A lone tryptophan marks this site on small ribosomal subunit protein bS6 from Synergistota. It sits on a sheet face among hydrophobic side chains, with a glutamate nearby and a basic stretch leading into a loop. The binder was a 116-residue nanobody, numbered sequentially along its chain.

Target sequence: MRPYEMLVLMSAELEDHKEEIEKIEEVLTGLEGEIVKTDAWGRKRLAYPIDKKTEGFYALFTFKLSPDQLGELNRVLGLRPNVYRQMVIRLDEK

Starting nanobody: QVQLQESGGGLVQAGGSLRLSCAASGNVSSIYEYGWYRQAPGKEREFVAGIIGYYTYYADSVKGRFTISRDNAKNTVYLQMNSLKPEDTAVYYCAALTDDGLPQYWGQGTQVTVSS

A model of the two together, with the target as the first chain:
Amino acid sequence: MRPYEMLVLMSAELEDHKEEIEKIEEVLTGLEGEIVKTDAWGRKRLAYPIDKKTEGFYALFTFKLSPDQLGELNRVLGLRPNVYRQMVIRLDEK
Amino acid sequence: QVQLQESGGGLVQAGGSLRLSCAASGNVSSIYEYGWYRQAPGKEREFVAGIIGYYTYYADSVKGRFTISRDNAKNTVYLQMNSLKPEDTAVYYCAALTDDGLPQYWGQGTQVTVSS
């Protein structure tokens, strides 16, 4: 298993961002990932509009996962209507 | 207040490369995201690339050809543009977004011209 960070951009219009964060955590654990921490960054202005929206909500997930599960992680998160973008980096690469 | 100054634009042949720089000054600790945008004559300004910390993302039209990066010691953001095409001809703008929800800050732009 390798250490990763994932920055997730989600809809700012969610009634409860904590609930969406928990669902993303369930995706990670369902892929046998180990969650190290989760940090909600909050609402921020978007660099460009997405579906005419000018704000989004960012959350940072720090976790360990097998590299062969990254494709499935990206696929499953891509099915969530409130997740606009996920950006993953591997922490053991500089 | 944040000030941005672009440099590195110019005339280049198709297939060539340029590196743009954007020097930030002022309250730079308030910046959570830098971006590059471009505007061709008669067209709307469009997003090119963004960087939040070390997380990078790109418009589909430039993926694999352009790379955004930053040097935190110099408070400078770069756009490495490779395999340039005439369609990349535009004024390129650096932008900064801050945590306080204020409007984006913009540089004055630098012209990039790609000849065939």

All structures and binding outcomes here came from computer prediction, with nothing measured at the bench. Each mutant was built on the running best and compared with it.

## Mutant 1: Y57Q

The binder's Tyr57, in CDR2, lay against target Tyr48, Arg85 and Met87. Glutamine was predicted to impair binding severely, and no reliable pose emerged. It probably could not reproduce tyrosine's particular fit among those side chains.

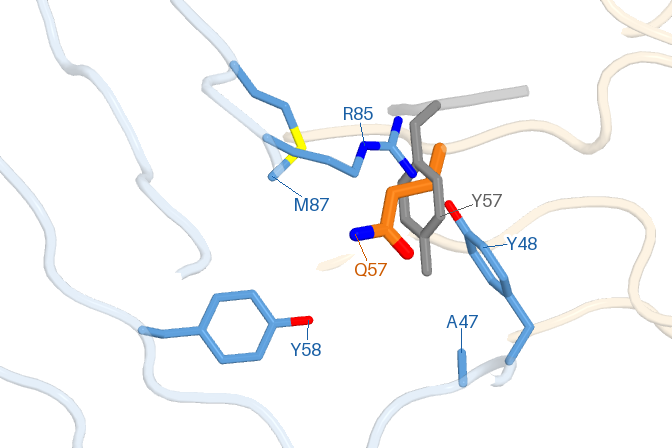
Y57Q near target Tyr48, Arg85 and Met87, with the old side chain gray, the new one orange and target residues blue. These views use one predicted model apiece and draw its polar contacts as dashes; only those that persist from model to model count as bonds in the text.

## Mutant 2: L97Q

Leu97, in CDR3, rested on target Arg45, Leu46 and Ala47. This mutation was predicted to be very harmful, leaving the complex uncertain. A polar amide likely made a poor substitute for leucine's nonpolar surface against the loop.

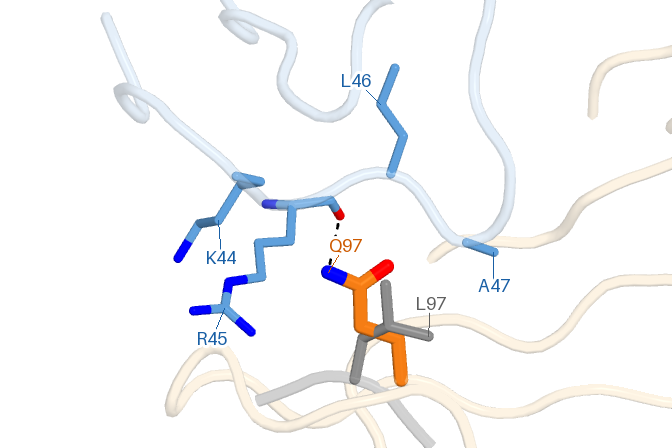
L97Q beside target Arg45, Leu46 and Ala47.

## Mutant 3: Y32E

In CDR1, Tyr32 leaned on target Lys44 and hydrogen-bonded to the backbone of Arg45. Glutamate was predicted to impair binding greatly, with no dependable pose. Despite the basic neighbors, a negative charge apparently could not replace a ring lying along the lysine.

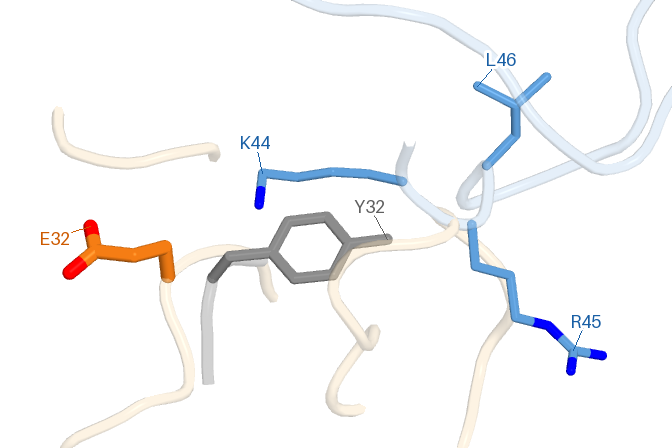
Y32E overlaid on the earlier pose, near target Lys44 and Arg45.

## Mutant 4: Q104K

Gln104 of CDR3 hydrogen-bonded to the backbone of target Ala47. The prediction for lysine was a large loss of binding, without a trustworthy pose. A charged group may have suited this spot less well than a neutral amide.

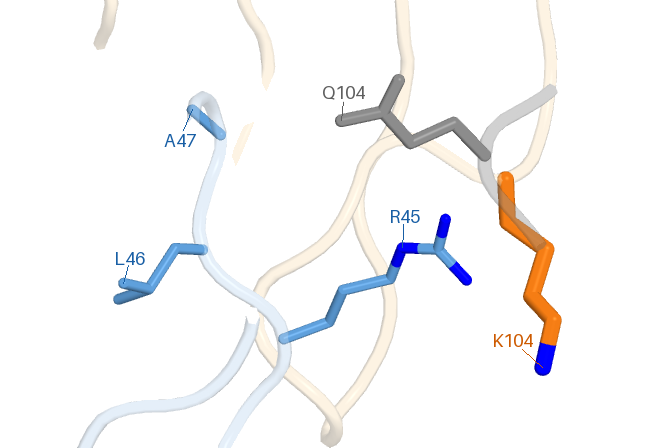
Q104K overlaid on the earlier pose, near target Arg45, Leu46 and Ala47.

## Mutant 5: T56I

Thr56, in CDR2, only grazed target Met87. Isoleucine was predicted to be very harmful, and the nanobody could not be placed reliably. So faint a contact does not explain the result, though threonine may have supported the shape of CDR2.

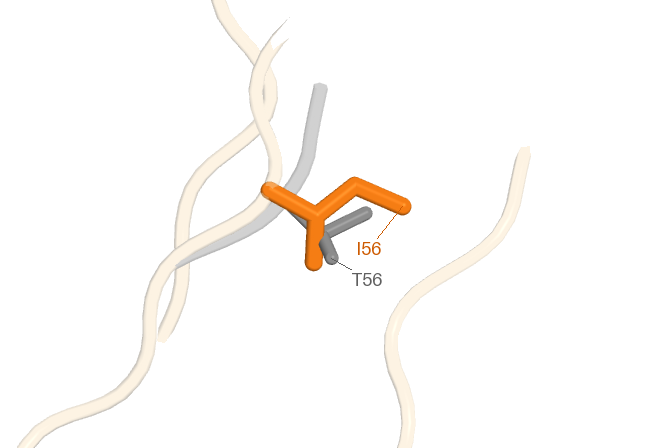
T56I overlaid on the earlier pose, with no target residue close enough to draw.

## Mutant 6: I52Y

The binder's Ile52, also in CDR2, nestled against target Leu7, Trp41 and Tyr58. Tyrosine was predicted to impair binding badly and gave no convincing pose. The larger side chain probably overfilled this hydrophobic space.

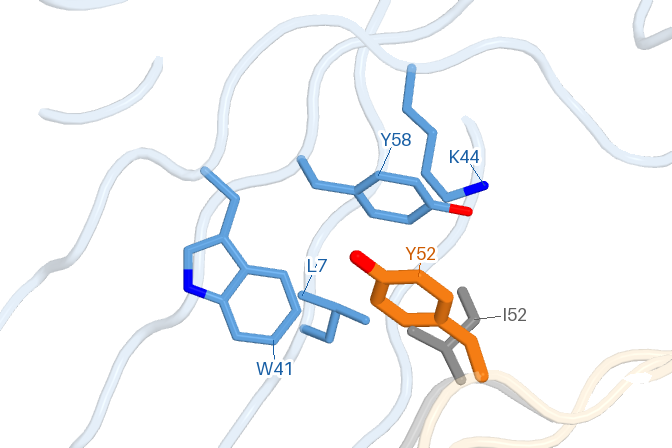
I52Y among target Leu7, Trp41 and Tyr58.

## Mutant 7: P103G

Pro103, in CDR3, just brushed target Arg45. Glycine was predicted to do serious harm, and the binding mode became uncertain. The contact offers little explanation, but trading the most constrained residue for the most flexible could have loosened CDR3.

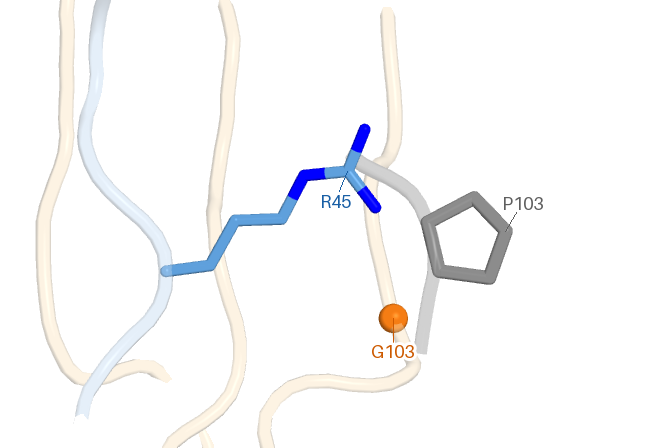
P103G overlaid on the earlier pose, near target Arg45.

## Mutant 8: Y54R

Tyr54, in CDR2, had no lasting contact with the target. Arginine was predicted to improve binding, and this mutant became the running best. Arg54 formed a salt bridge with target Glu5 and lay against Ile89, while binder Leu97 lost touch with target Leu46. Arginine likely suited the spot by offering both a positive tip and a nonpolar stem.

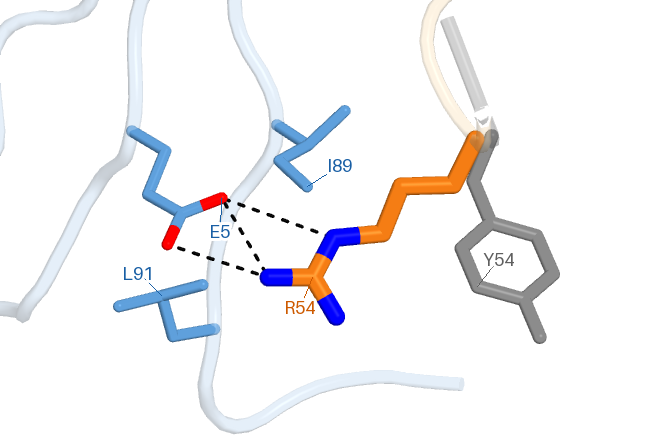
Y54R near target Glu5, Ile89 and Leu91.

## Mutant 9: Q104E

In the running best, the binder's Gln104 only skimmed target Arg45 and Ala47. Glutamate was predicted to be very harmful. It kept just a faint contact with Arg45, a change too small to explain the loss. Since both charges fared badly here, the neutral amide seemed to matter.

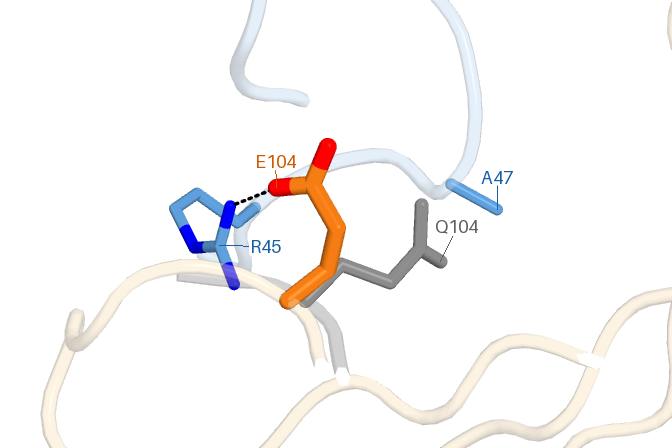
Q104E near target Arg45 and Ala47.

## Mutant 10: I52F

Binder Ile52 now sat against target Leu7 and Tyr58. With phenylalanine, predicted binding was heavily impaired and no pose was reliable. This ring has no hydroxyl, so the trouble with aromatics here was probably size or shape.

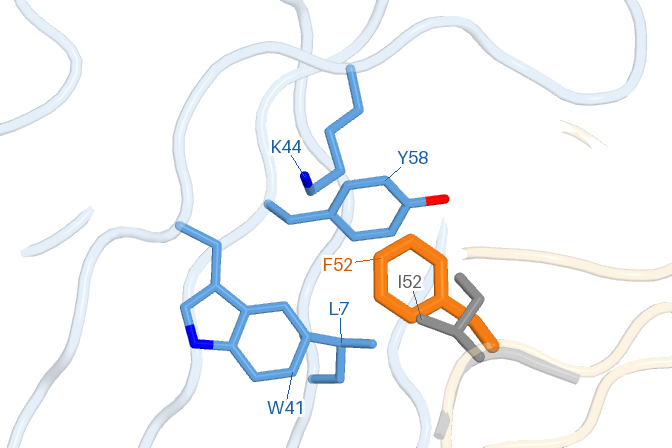
I52F among target Leu7, Trp41 and Tyr58.

## Mutant 11: G53R

Gly53, in CDR2, made no consistent target contact. The mutation was predicted to be helpful and joined Y54R in the running best. Arg53 lay on target Trp41 and formed a salt bridge with Glu5. Binder Tyr55 also gained contact with target Met6, and binder Leu97 shifted from Ala47 to Leu46. The long side chain probably helped by covering tryptophan surface that glycine could not reach, with a suitable charge nearby.

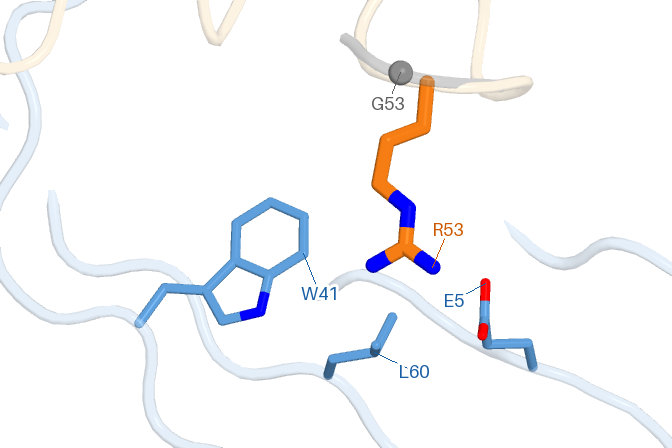
G53R near target Glu5, Trp41 and Leu60.

## Mutant 12: I52R

In this background, binder Ile52 touched target Leu7, Trp41 and Tyr58. Arginine was predicted to impair binding severely, with no credible pose. Like both aromatics, it was likely too large, and it also brought charge into a hydrophobic spot.

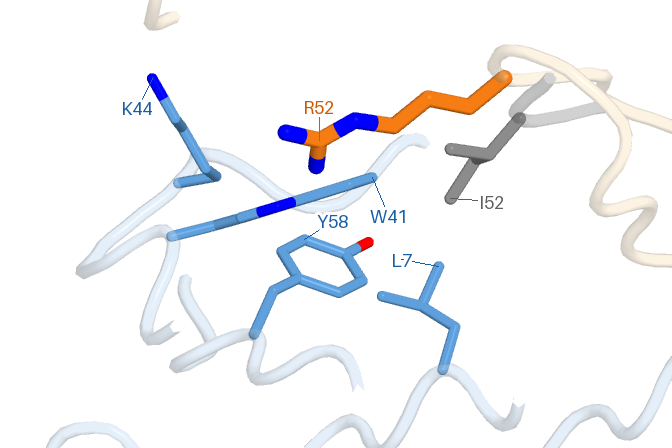
I52R among target Leu7, Trp41 and Tyr58.

## Mutant 13: Y32F

Binder Tyr32 still lay on target Lys44 and bonded to the Arg45 backbone. Phenylalanine was predicted to be harmless but no real gain, so the running best stayed. Phe32 gave up the hydrogen bond and contacted target Trp41, Lys44 and Tyr58. Elsewhere, contacts along the target loop rearranged, the backbone of binder Leu102 bonded to Arg45, and binder Arg53 lost its salt bridge. Set beside Y32E, this suggested that the ring mattered more than the hydroxyl.

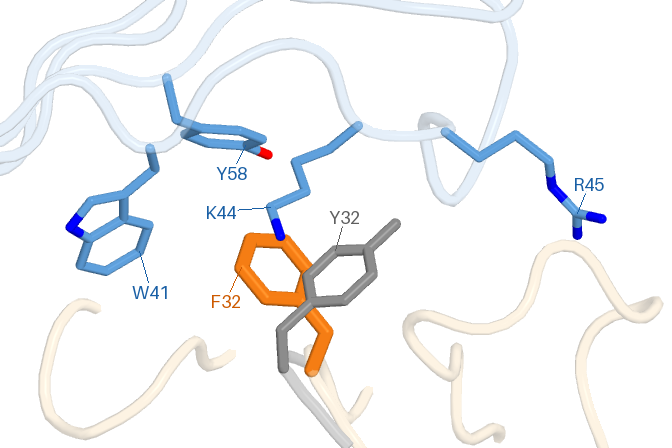
Y32F near target Trp41, Lys44, Arg45 and Tyr58.

## Mutant 14: R53N

The binder's Arg53 covered target Trp41 and paired with Glu5. Asparagine was predicted to impair binding, though less drastically than the earlier losses. Asn53 scarcely reached Trp41 and made no salt bridge. Among other shifts, the binder's framework residues Tyr37 and Phe47 stopped packing against target Ala47. Like glycine, asparagine probably lacked the reach and charge that suited this position.

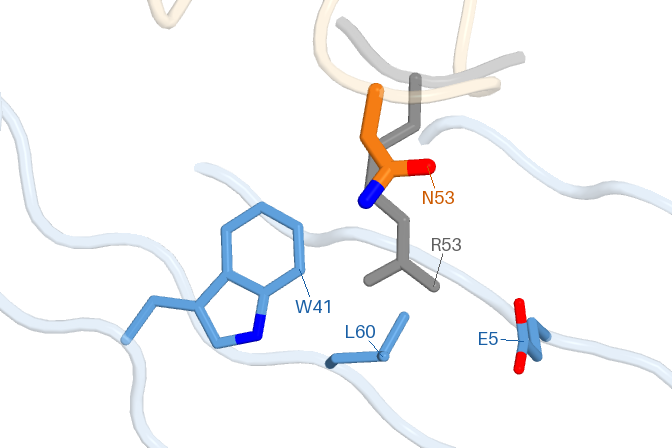
R53N near target Glu5, Trp41 and Leu60.

## Mutant 15: Y57F

Binder Tyr57 rested on target Tyr48, Arg85 and Met87. Removing its hydroxyl was predicted to be very harmful, and no dependable pose remained. No hydrogen bond from that hydroxyl to the target had been evident, so the contacts leave this unexplained. Taken with Y57Q, it suggested that neither a polar group nor a ring was enough alone.

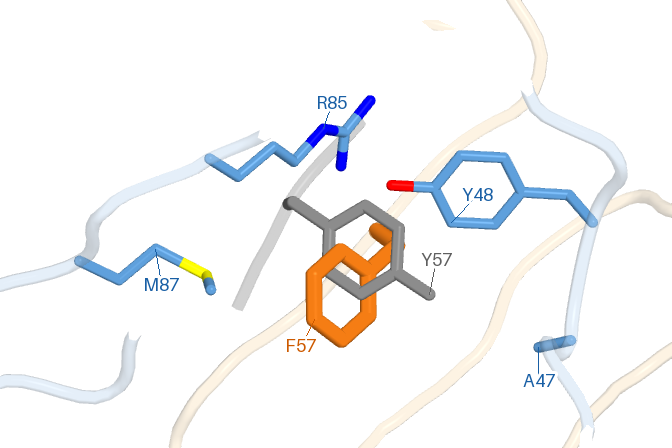
Y57F near target Tyr48, Arg85 and Met87.

## Mutant 16: Y55F

Tyr55, in CDR2, hydrogen-bonded to target Glu5 and lay against Glu5, Met6, Leu7, Leu60, Met87, Val88 and Ile89. Phenylalanine was predicted to improve binding and was carried into the running best. Phe55 lost the hydrogen bond and the Val88 contact but kept the rest. In such hydrophobic surroundings, burying the hydroxyl may have cost more than its bond returned.

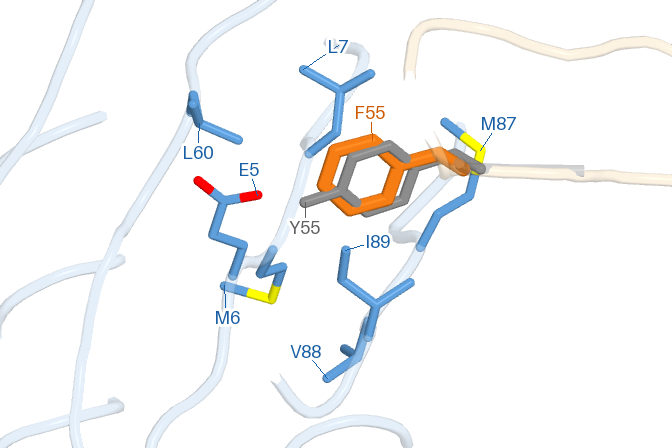
Y55F among target Glu5, Met6, Leu7, Leu60, Met87, Val88 and Ile89.

## Mutant 17: E33R

Glu33, in CDR1, made only glancing contact with target Ala47 and Tyr58. Reversing its charge was predicted to impair binding sharply. Arg33 hydrogen-bonded to the backbone of target Arg45, but the pose moved. Binder Tyr32 lost its hold on Lys44 and Arg45, and binder Tyr37 stopped packing on Ala47. The long, positive side chain probably disturbed the fit along this basic stretch.

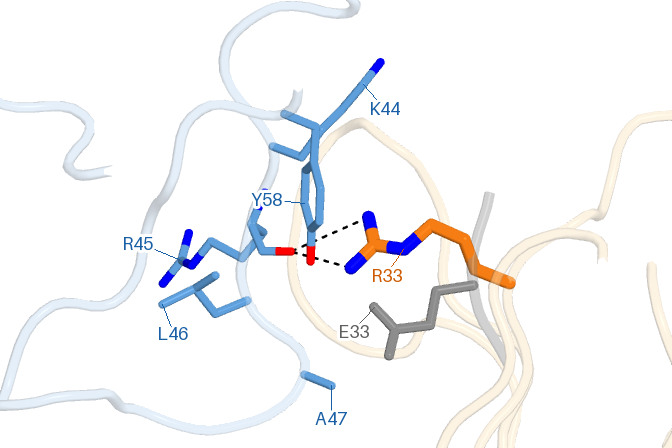
E33R near target Lys44, Arg45, Ala47 and Tyr58.

## Mutant 18: Y32F

With Phe55 now in place, binder Tyr32 retained its contact with target Lys44 and its bond to the Arg45 backbone. Phenylalanine was again predicted to leave binding about unchanged, and it was not kept. The ring touched target Trp41, Lys44 and Tyr58. Binder Tyr37 and Tyr57 gained contact with target Tyr48, and Leu97 with Ala47, while binder Tyr37 and Phe47 lost their packing on Ala47. The extra packing presumably balanced the missing hydrogen bond.

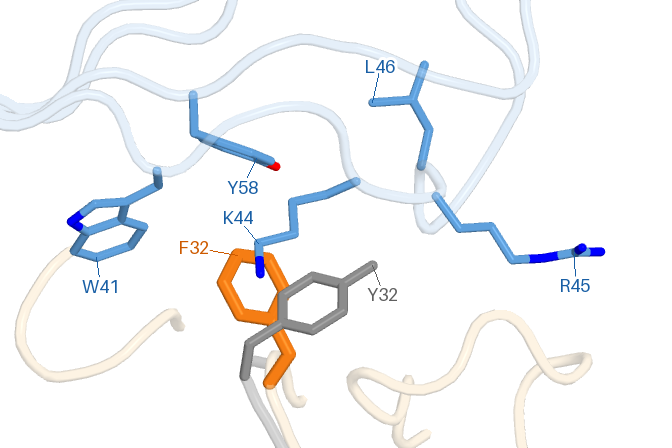
Y32F near target Trp41, Lys44, Arg45 and Tyr58.

## The best design and what the target favors

The overall best was mutant 16, carrying G53R/Y54R/Y55F, all in CDR2. It had a confidently modelled interface and was predicted to bind far better than the starting nanobody.

Final sequence: QVQLQESGGGLVQAGGSLRLSCAASGNVSSIYEYGWYRQAPGKEREFVAGIIRRFTYYADSVKGRFTISRDNAKNTVYLQMNSLKPEDTAVYYCAALTDDGLPQYWGQGTQVTVSS

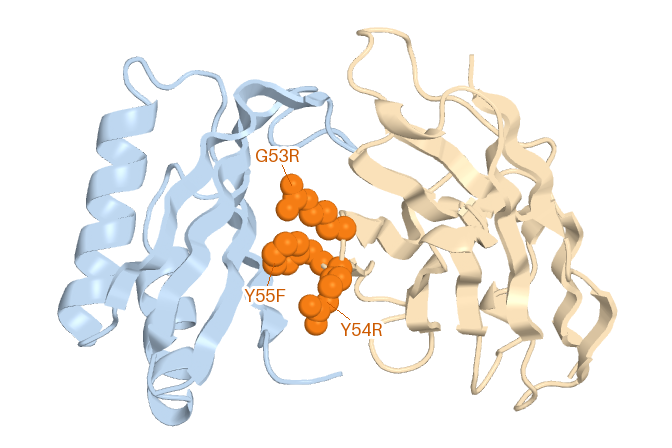
The whole final complex, with the target pale blue, the binder pale orange and side chains that differ from the start as orange spheres.

On the target's sheet, the predictions favored a compact hydrophobic residue at binder position 52, against Leu7, Trp41 and Tyr58. They preferred phenylalanine at 55, on the patch around Leu7, Leu60, Met87 and Ile89, and tyrosine specifically at 57, against Arg85 and Met87. Arginines at 53 and 54 covered target Trp41 and Ile89. Each had paired with Glu5 when introduced, but neither salt bridge appeared in the final model, so their packing may have mattered as much as their charge.

Along the target's Lys44 to Tyr48 stretch, the predictions favored an aromatic ring at binder position 32 and leucine at 97. The binder's Asp99 paired with target Lys44, and its framework Tyr37 and Phe47 held Ala47, with Phe47 also touching Tyr48, although those three positions were never varied.

The predictions argued against larger side chains at binder position 52, a short one at 53, glutamate at 32, arginine at 33, glutamine at 97 and either charge at 104. They also favored keeping Thr56 and Pro103, whose replacements were very harmful in the models even though both residues hardly touched the target.